The target is a coiled coil domain-containing protein from Marinobacter, possibly just one domain of it: MSLKESLQHKLETQTDHWSKQVESLRAQAEEKMAKAKDEQSEAEVQREFSEKIQAVEAQIDTAKDKLNEVKDSSADQLDSLKQRIDDWLPGKN

The starting binder is an antibody Fv: VH: QVQLVQSGAEVKKPGASVKVSCKASGYTQVLLIYHWVRQAPGQGLEWMGYIYPYHTDKEYNQKFKDRVTMTRDTSTSTVYMELSSLRSEDTAVYYCARLHIFFPKYFYWGQGTLVTVSS VL: DVVMTQSPLSLPVTLGQPASISCRSSQSLLDDDDGSPLHWFQQRPGQSPRRLIYKESNGRSGVPDRFSGSGSGTDFTLKISRVEAEDVGVYYCSQQRDSPPTFGGGTKVEIK

Structure prediction before any mutation:
């Protein structure tokens, strides 16, 4: 597996993780909104989860941009790009 | 209750411009798309475009793209639609409508703004 | 642009009876996800439109159960199982698969 292919795999794996997180947040929000006692409580849940979902979606968008950058890179550029991607990715868990 | 409050009715002469505002009280500014739809007297609905204020993404119906501008003011939670070079055919009620990208049951319409274009 | 054709244009109904409105698109609205991007709107006299059904069959929250949507491809139907007086108004179908989103010409529902 080339360095380019390894970086693509890392970004795709992280994107898949974040996509699952968005779906989990959406499901949690829908459950809480269905149980809300009034319109104000429902709106507060909508606001809270909208902000959480947007934050994760912003990370997904960034990962997709970096994926395109990797695909377009020459071999000379990959070591620098690897360092920037590794610094940007969340810690290993 | 969420409400979209639009600016008041306007009377314009041909060739002028109109700018309609749409303000939502107590709302988040993320994941919300604002559509503009108009309705000529006694006629159906016509989509004019949308704006996503958070990222300033927008798309205009090609029919209007040279005459319509959609903008936002994040400090006042307000979106605007401006239509220039008005013609009598532009006489209509102009609606804003707000859609949540991830919670699609949240789709609300403003009360409408009558714009009358007469010589 | 995708042309949306509704029938009938005028629909006189009797209270308590079923009613059905048809909508046909000039191009297929098939989609990979859950339902086609075909929506139904109601506009009561003197009011703003409201959405009744989104993606052909969804939209039950805040909408009476007597409204249901069905169909796929190019042919779609809105059904009212038992018409009530408050159902008077104009009904529009709309597609959002292709830009620009387009609306049908409307179906005026009136009580006989």
């Amino acid at each position: 597996m080339s360095l380019k292919e390894s970086l693509q795999h890392k970004l795709e794996t992280q994107t898949d993780h974040w996509s699952k997180q968005v779906e989990s947040l959406r499901a949690q929000a829908e459950e809480k909104m269905a149980k809300a006692k009034d319109e104000q409580s429902e709106a507060e849940v909508q606001r809270e989860f909208s902000e959480k979902i947007q934050a994760v979606e912003a990370q997904i968008d960034t990962a997709k941009d970096k994926l395109n950058e990797v695909k377009d890179s020459s071999a000379d550029q990959l070591d620098s790009l690897k360092q920037r991607i590794d610094d940007w990715l969340p810690g290993k868990n | 209750q969420v409400q979209l409050v639009q600016s008041g009715a306007e009377v314009k002469k041909p060739g002028a411009s109109v700018k309609v505002s749409c303000k939502a009280s107590g709302y988040t500014q993320v994941l919300l798309i604002y559509h503009w739809v108009r309705q000529a007297p006694g006629q159906g609905l016509e989509w004019m475009g949308y704006i996503y204020p958070y990222h300033t993404d927008k798309e205009y119906n090609q029919k209007f793209k040279d005459r319509v501008t959609m903008t936002r003011d994040t400090s006042t939670s307000t979106v605007y639609m401006e239509l220039s070079s008005l013609r009598s055919e532009d006489t209509a009620v102009y609606y804003c409508a707000r859609l949540h990208i991830f919670f699609p049951k949240y789709f609300y319409w403003g009360q409408g703004t009558l714009v009358t274009v007469s010589s | 642009d995708v042309v949306m054709t509704q029938s009938p244009l005028s629909l006189p109904v009797t209270l308590g009876q079923p009613a059905s409105i048809s909508c046909r698109s000039s191009q297929s609205l098939l989609d990979d996800d859950d339902g086609s991007p075909l929506h139904w709107f109601q506009q009561r006299p003197g009011q703003s439109p409201r959405r009744l059904i989104y993606k052909e069959s969804n939209g039950r929250s805040g909408v009476p159960d007597r409204f249901s949507g069905s169909g796929s491809g190019t042919d779609f139907t809105l059904k009212i199982s038992r018409v009530e007086a408050e159902d008077v108004g104009v009904y529009y179908c709309s597609q959002q698969r292709d830009s620009p989103p387009t609306f049908g010409g409307g179906t005026k529902v009136e009580i006989k």

The site is a helical surface of the target, running roughly from R26 to E57, which the starting binder meets mainly with CDR-H3 and CDR-H1. H: and L: mark the binder's heavy and light chains, each numbered sequentially, and target residues have no prefix. All structures and binding effects here are computed, not measured. Each candidate is built from the running best and compared with it.

How would H:L32P with H:Y106L change engagement with the target? H:L32, in CDR-H1, has no steady contact, while H:Y106, in CDR-H3, rests against M33, E42 and Q46 and hydrogen-bonds to E42.

Predicted engagement weakens, and no reliable pose emerges. Leucine cannot make tyrosine's hydrogen bond, and proline may distort its loop, so either could be responsible.

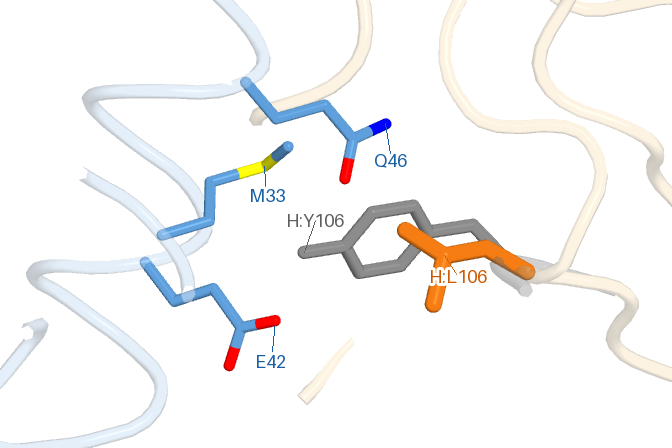
H:Y106L near M33, E42 and Q46, overlaid on the earlier pose, with the old side chain gray, the new one orange and target residues blue. These views use one predicted model apiece and draw its polar contacts as dashes; the text follows the consensus of the predictions, so the two can differ.

Is binding preserved with H:T28Y and H:R98N? H:T28, in CDR-H1, only grazes R47 and S50, and H:R98, in CDR-H3, has no lasting contact.

No, predicted binding is reduced, and the binder's placement is uncertain. The old contacts explain little, though added bulk or lost loop support might matter.

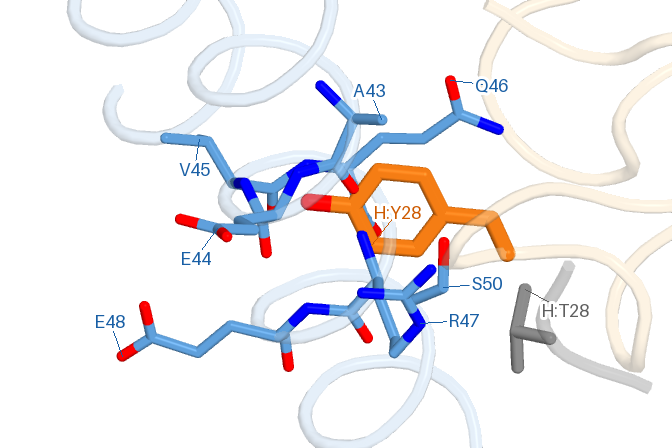
H:T28Y overlaid on the earlier pose, near target residues A43 through E48 and S50.

Are H:Y52I and H:Y106L likely to make the binder stickier? H:Y52, in CDR-H2, has no steady contact, whereas H:Y106 touches M33, E42 and Q46.

No, it is predicted to be less sticky, without a dependable pose. A second setback involving H:Y106L suggests that this tyrosine matters, but neither candidate isolates it.

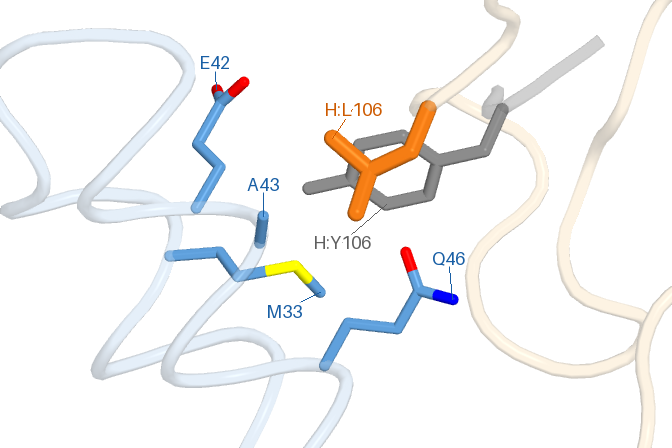
H:Y106L beside M33, E42, A43 and Q46.

H:L31M with H:F102L: good idea or bad idea for binding? H:L31, in CDR-H1, lies against S50, I53 and Q54, and H:F102, in CDR-H3, against V22, R26, I53 and E57.

Bad idea, by prediction: binding drops and the pose is unresolved. Both replacements stay hydrophobic, so shape may matter here, though their effects cannot be separated.

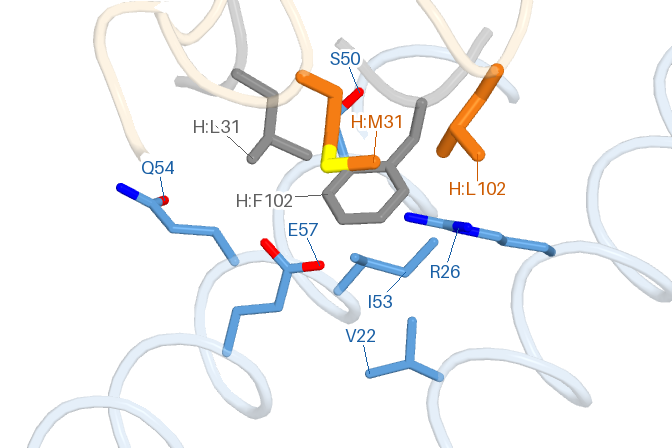
H:F102L and H:L31M with V22, R26, S50, I53, Q54 and E57.

How would H:F103V with H:Y106S change engagement? H:F103, in CDR-H3, covers A29, E30, M33 and Q46, sharing the last two with H:Y106.

Modelled engagement weakens, with no trustworthy placement. Exchanging two rings for small side chains probably leaves the surface around M33 poorly covered.

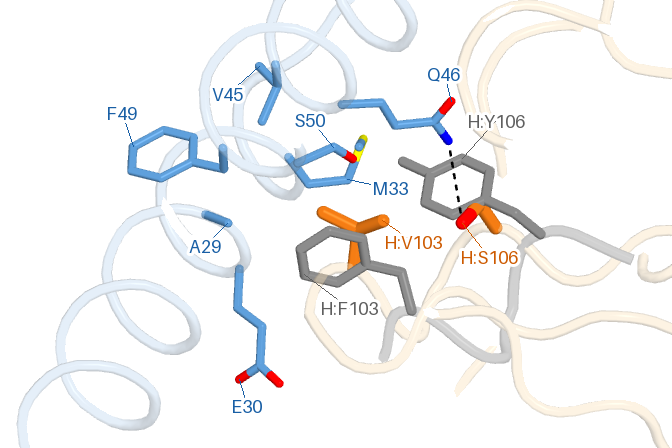
H:F103V and H:Y106S near A29, E30, M33, Q46 and F49.

Is binding preserved with H:F103W alone, which replaces that same ring on A29, E30, M33 and Q46?

Yes, predicted binding is essentially preserved. Tryptophan keeps those contacts, reaches R26 and I53, and hydrogen-bonds to E30. A larger ring apparently fits, but the extra contacts bring no clear gain, so the starting design remains the running best.

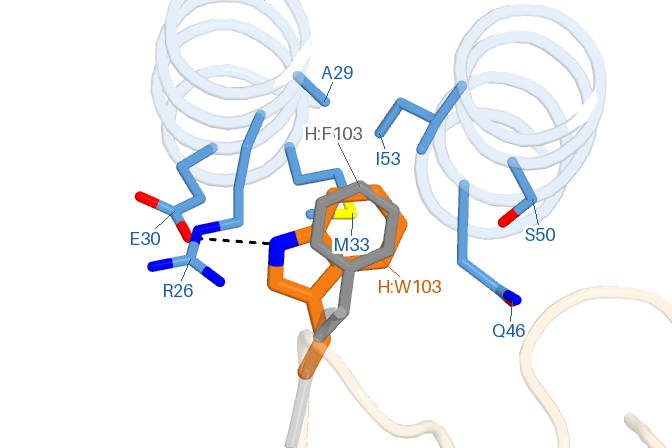
H:F103W among R26, A29, E30, M33, Q46 and I53.

Is H:F102I likely to make the binder stickier, given that the phenylalanine touches V22, R26, I53 and E57?

No, the model expects it to be less sticky and finds no convincing pose. Short, branched isoleucine probably cannot span this patch as a flat ring does.

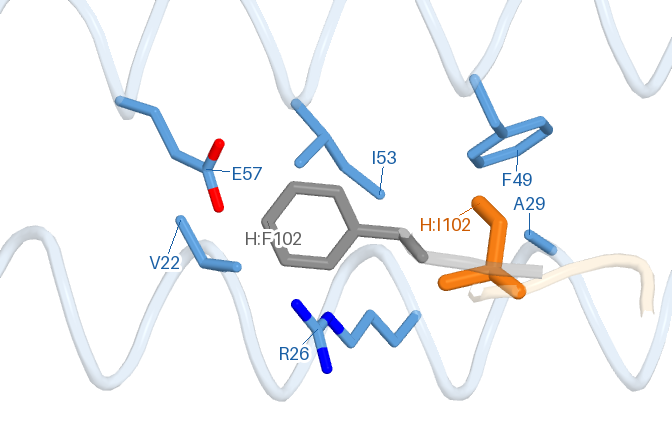
H:F102I near V22, R26, I53 and E57.

Is H:F103P a good or bad idea, where the old ring meets A29, E30, M33 and Q46?

A bad one in the prediction: binding falls and the placement is unclear. Proline offers much less surface and restricts the backbone, either of which could unsettle CDR-H3.

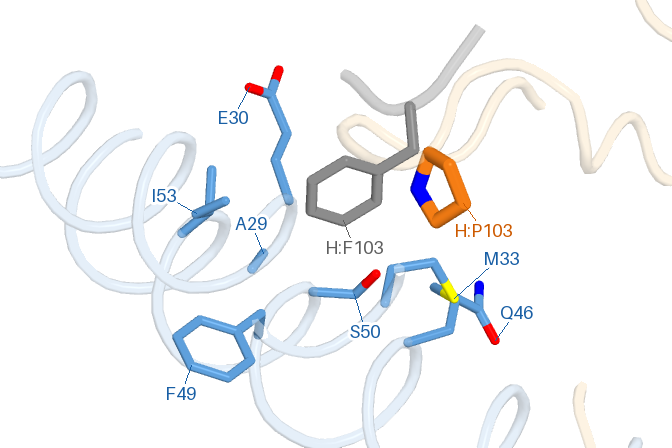
H:F103P near A29, E30, M33 and Q46.

How would H:F102Y with L:D32S change engagement? H:F102 sits on V22, R26, I53 and E57, while L:D32, in CDR-L1, has no steady contact.

Predicted engagement strengthens, and this candidate becomes the running best. H:Y102 keeps V22, R26 and I53 and hydrogen-bonds to E57, although H:H100 stops resting on Q46. L:S32 makes no steady contact either. The added hydroxyl is a plausible cause, but removing the aspartate's charge may also contribute.

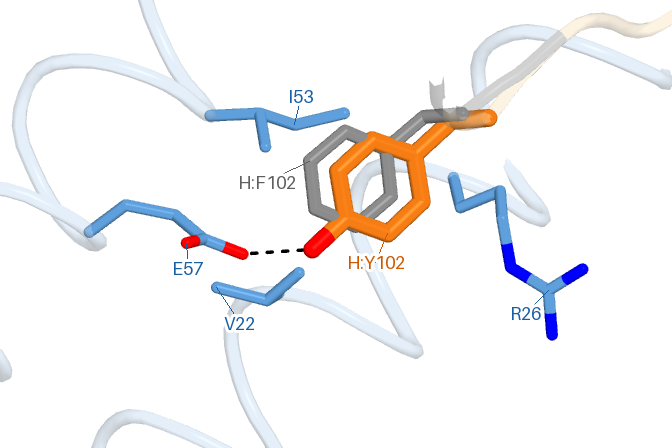
H:F102Y with V22, R26, I53 and E57.

Is binding preserved with H:F103H? In the running best, H:F103 touches R26 as well as A29, E30, M33 and Q46.

No, computed binding is greatly reduced, and no pose can be trusted. Histidine is aromatic but smaller and more polar, so the patch around A29 and M33 seems to need a broad, mostly nonpolar ring.

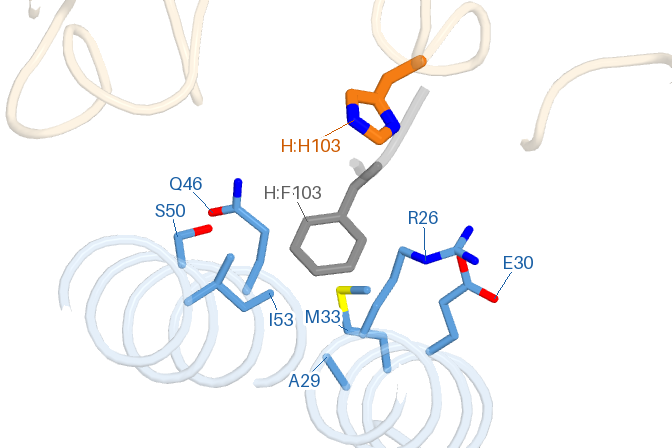
H:F103H overlaid on the earlier pose, near R26, A29, E30, M33 and Q46.

Is H:K105F likely to make the binder stickier? This CDR-H3 lysine forms a salt bridge with E42.

Yes, it is predicted to be stickier and is carried forward. Yet H:F105 has no steady target contact, the salt bridge is gone, and H:F103 loses R26. The contacts do not explain the gain; the ring might help shape the loop.

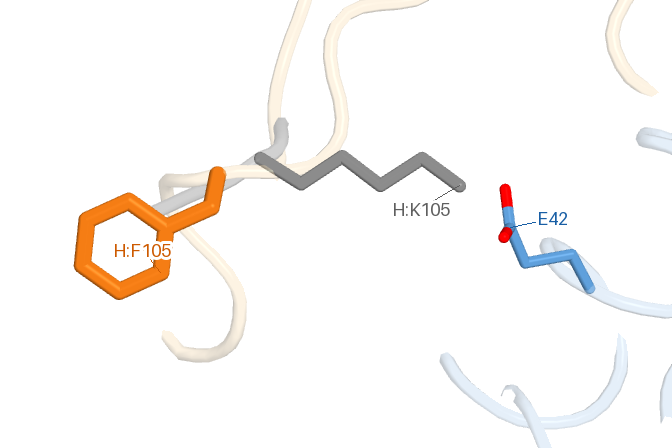
H:K105F beside E42.

H:L31V with H:H100N: good idea or bad idea? H:L31 now touches only Q54, and H:H100, in CDR-H3, lies against S50 and hydrogen-bonds to it.

Good idea: predicted affinity rises, and both replacements join the running best. H:V31 keeps Q54, H:N100 keeps the hydrogen bond, and framework residue H:V2 gains contact with E39. Smaller side chains may let the binder settle closer, though neither earns the credit alone.

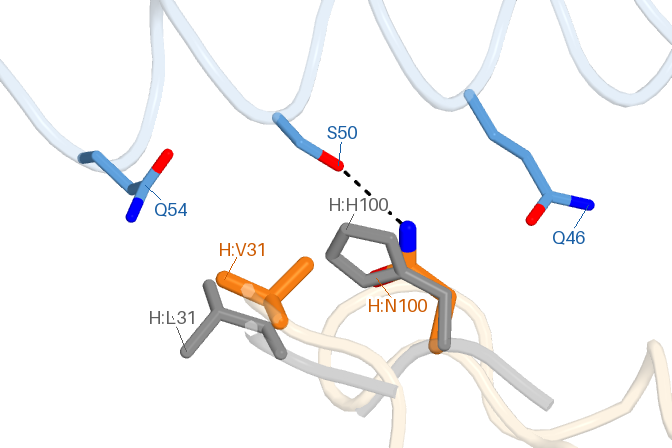
H:H100N and H:L31V with Q46, S50 and Q54.

How would H:Q29I change engagement, given that this CDR-H1 glutamine leans on R47?

It leaves predicted engagement about the same and is not kept. H:I29 makes no steady contact, H:Y108 gains A43, and H:V2 loses E39. These shifts may offset each other, or the glutamine may simply contribute little.

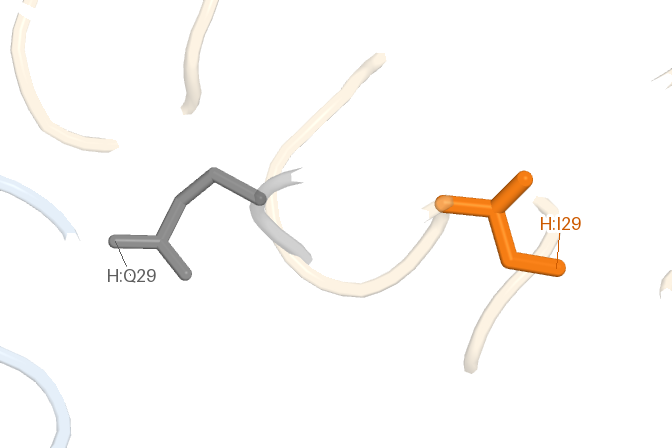
H:Q29I with the old binder overlaid on the new pose and no target residue near enough to draw.

Is binding preserved with H:Y27W and H:F103L? H:Y27, in CDR-H1, rests on A43 and R47, and H:F103 on R26, A29, M33 and Q46.

No, predicted binding is reduced, and the pose moves. H:W27 adds Q46, while H:L103 trades M33 for I53. Hydrogen bonds appear from the H:Q1 backbone to E42, the H:Q3 backbone to E39, and H:N100 to Q46. However, H:V2 leaves E39, H:V31 leaves Q54, and H:Y102 loses its bond to E57. The losses seem to outweigh the gains, and either replacement could cause them.

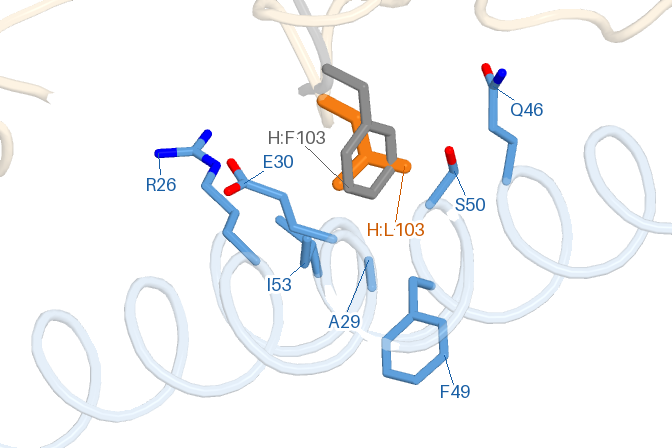
H:F103L near R26, A29, Q46 and I53.

Is H:Y102V likely to make the binder stickier? The tyrosine now lies along S50, I53, Q54 and E57 and hydrogen-bonds to E57.

No, it is predicted to be far less sticky. Valine keeps S50 and I53 and makes a backbone hydrogen bond to R26, but no longer reaches Q54 or E57. H:F103 gains F49, while H:Y106 stops resting on E30. As with isoleucine, the missing ring is a likely cause, here along with the hydroxyl.

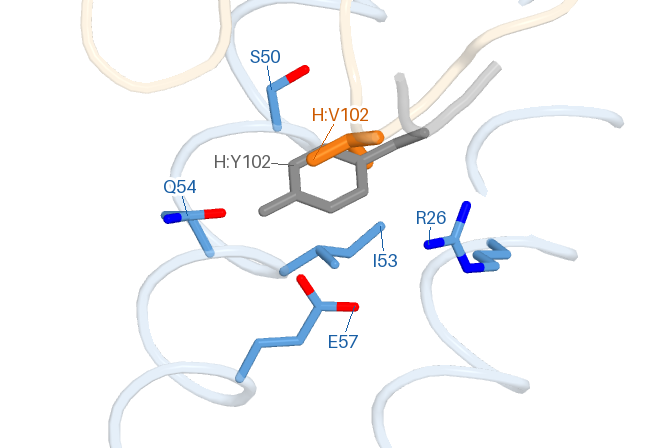
H:Y102V with R26, S50, I53, Q54 and E57.

The best design overall carries H:L31V, H:H100N, H:F102Y, H:K105F and L:D32S. It is predicted to bind far better than the start, with moderate confidence in its modelled interface. Its sequence is: VH: QVQLVQSGAEVKKPGASVKVSCKASGYTQVVLIYHWVRQAPGQGLEWMGYIYPYHTDKEYNQKFKDRVTMTRDTSTSTVYMELSSLRSEDTAVYYCARLNIYFPFYFYWGQGTLVTVSS VL: DVVMTQSPLSLPVTLGQPASISCRSSQSLLDSDDGSPLHWFQQRPGQSPRRLIYKESNGRSGVPDRFSGSGSGTDFTLKISRVEAEDVGVYYCSQQRDSPPTFGGGTKVEIK

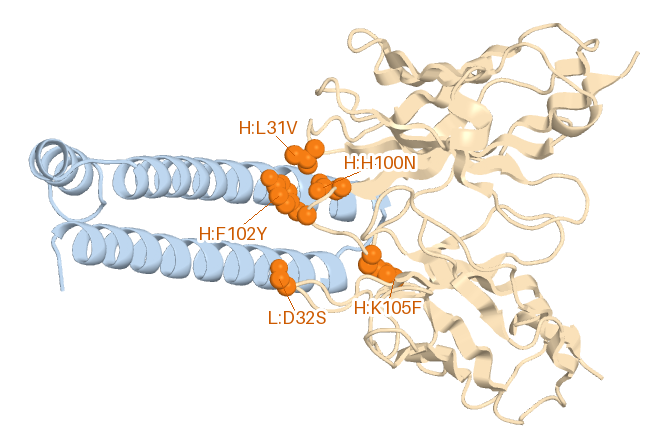
The final complex, with the target pale blue, the binder pale orange and side chains that differ from the start as orange spheres.

What does this target want from a binder?

The predictions favor aromatic CDR-H3 side chains laid against its helices. H:102 suits a tyrosine that covers I53 and hydrogen-bonds to E57. H:103 needs a large, mostly nonpolar ring over A29, M33 and Q46, either phenylalanine or tryptophan. H:Y106, on M33 and E42 and bonded to E30, looks worth keeping, though it is never replaced alone.

Around this core, the predictions favor compact H:V31 on Q54 together with H:N100 bonded to S50, and phenylalanine over lysine at H:105. H:Y27 covers A43 and R47, and H:Y108 bonds to E42 and Q46. L:R51 and L:R60 form salt bridges with E42 and E30 respectively, though their importance is untested.

The predictions argue against aliphatic side chains at H:102, against small or more polar ones at H:103, and against assuming that extra contacts mean tighter binding.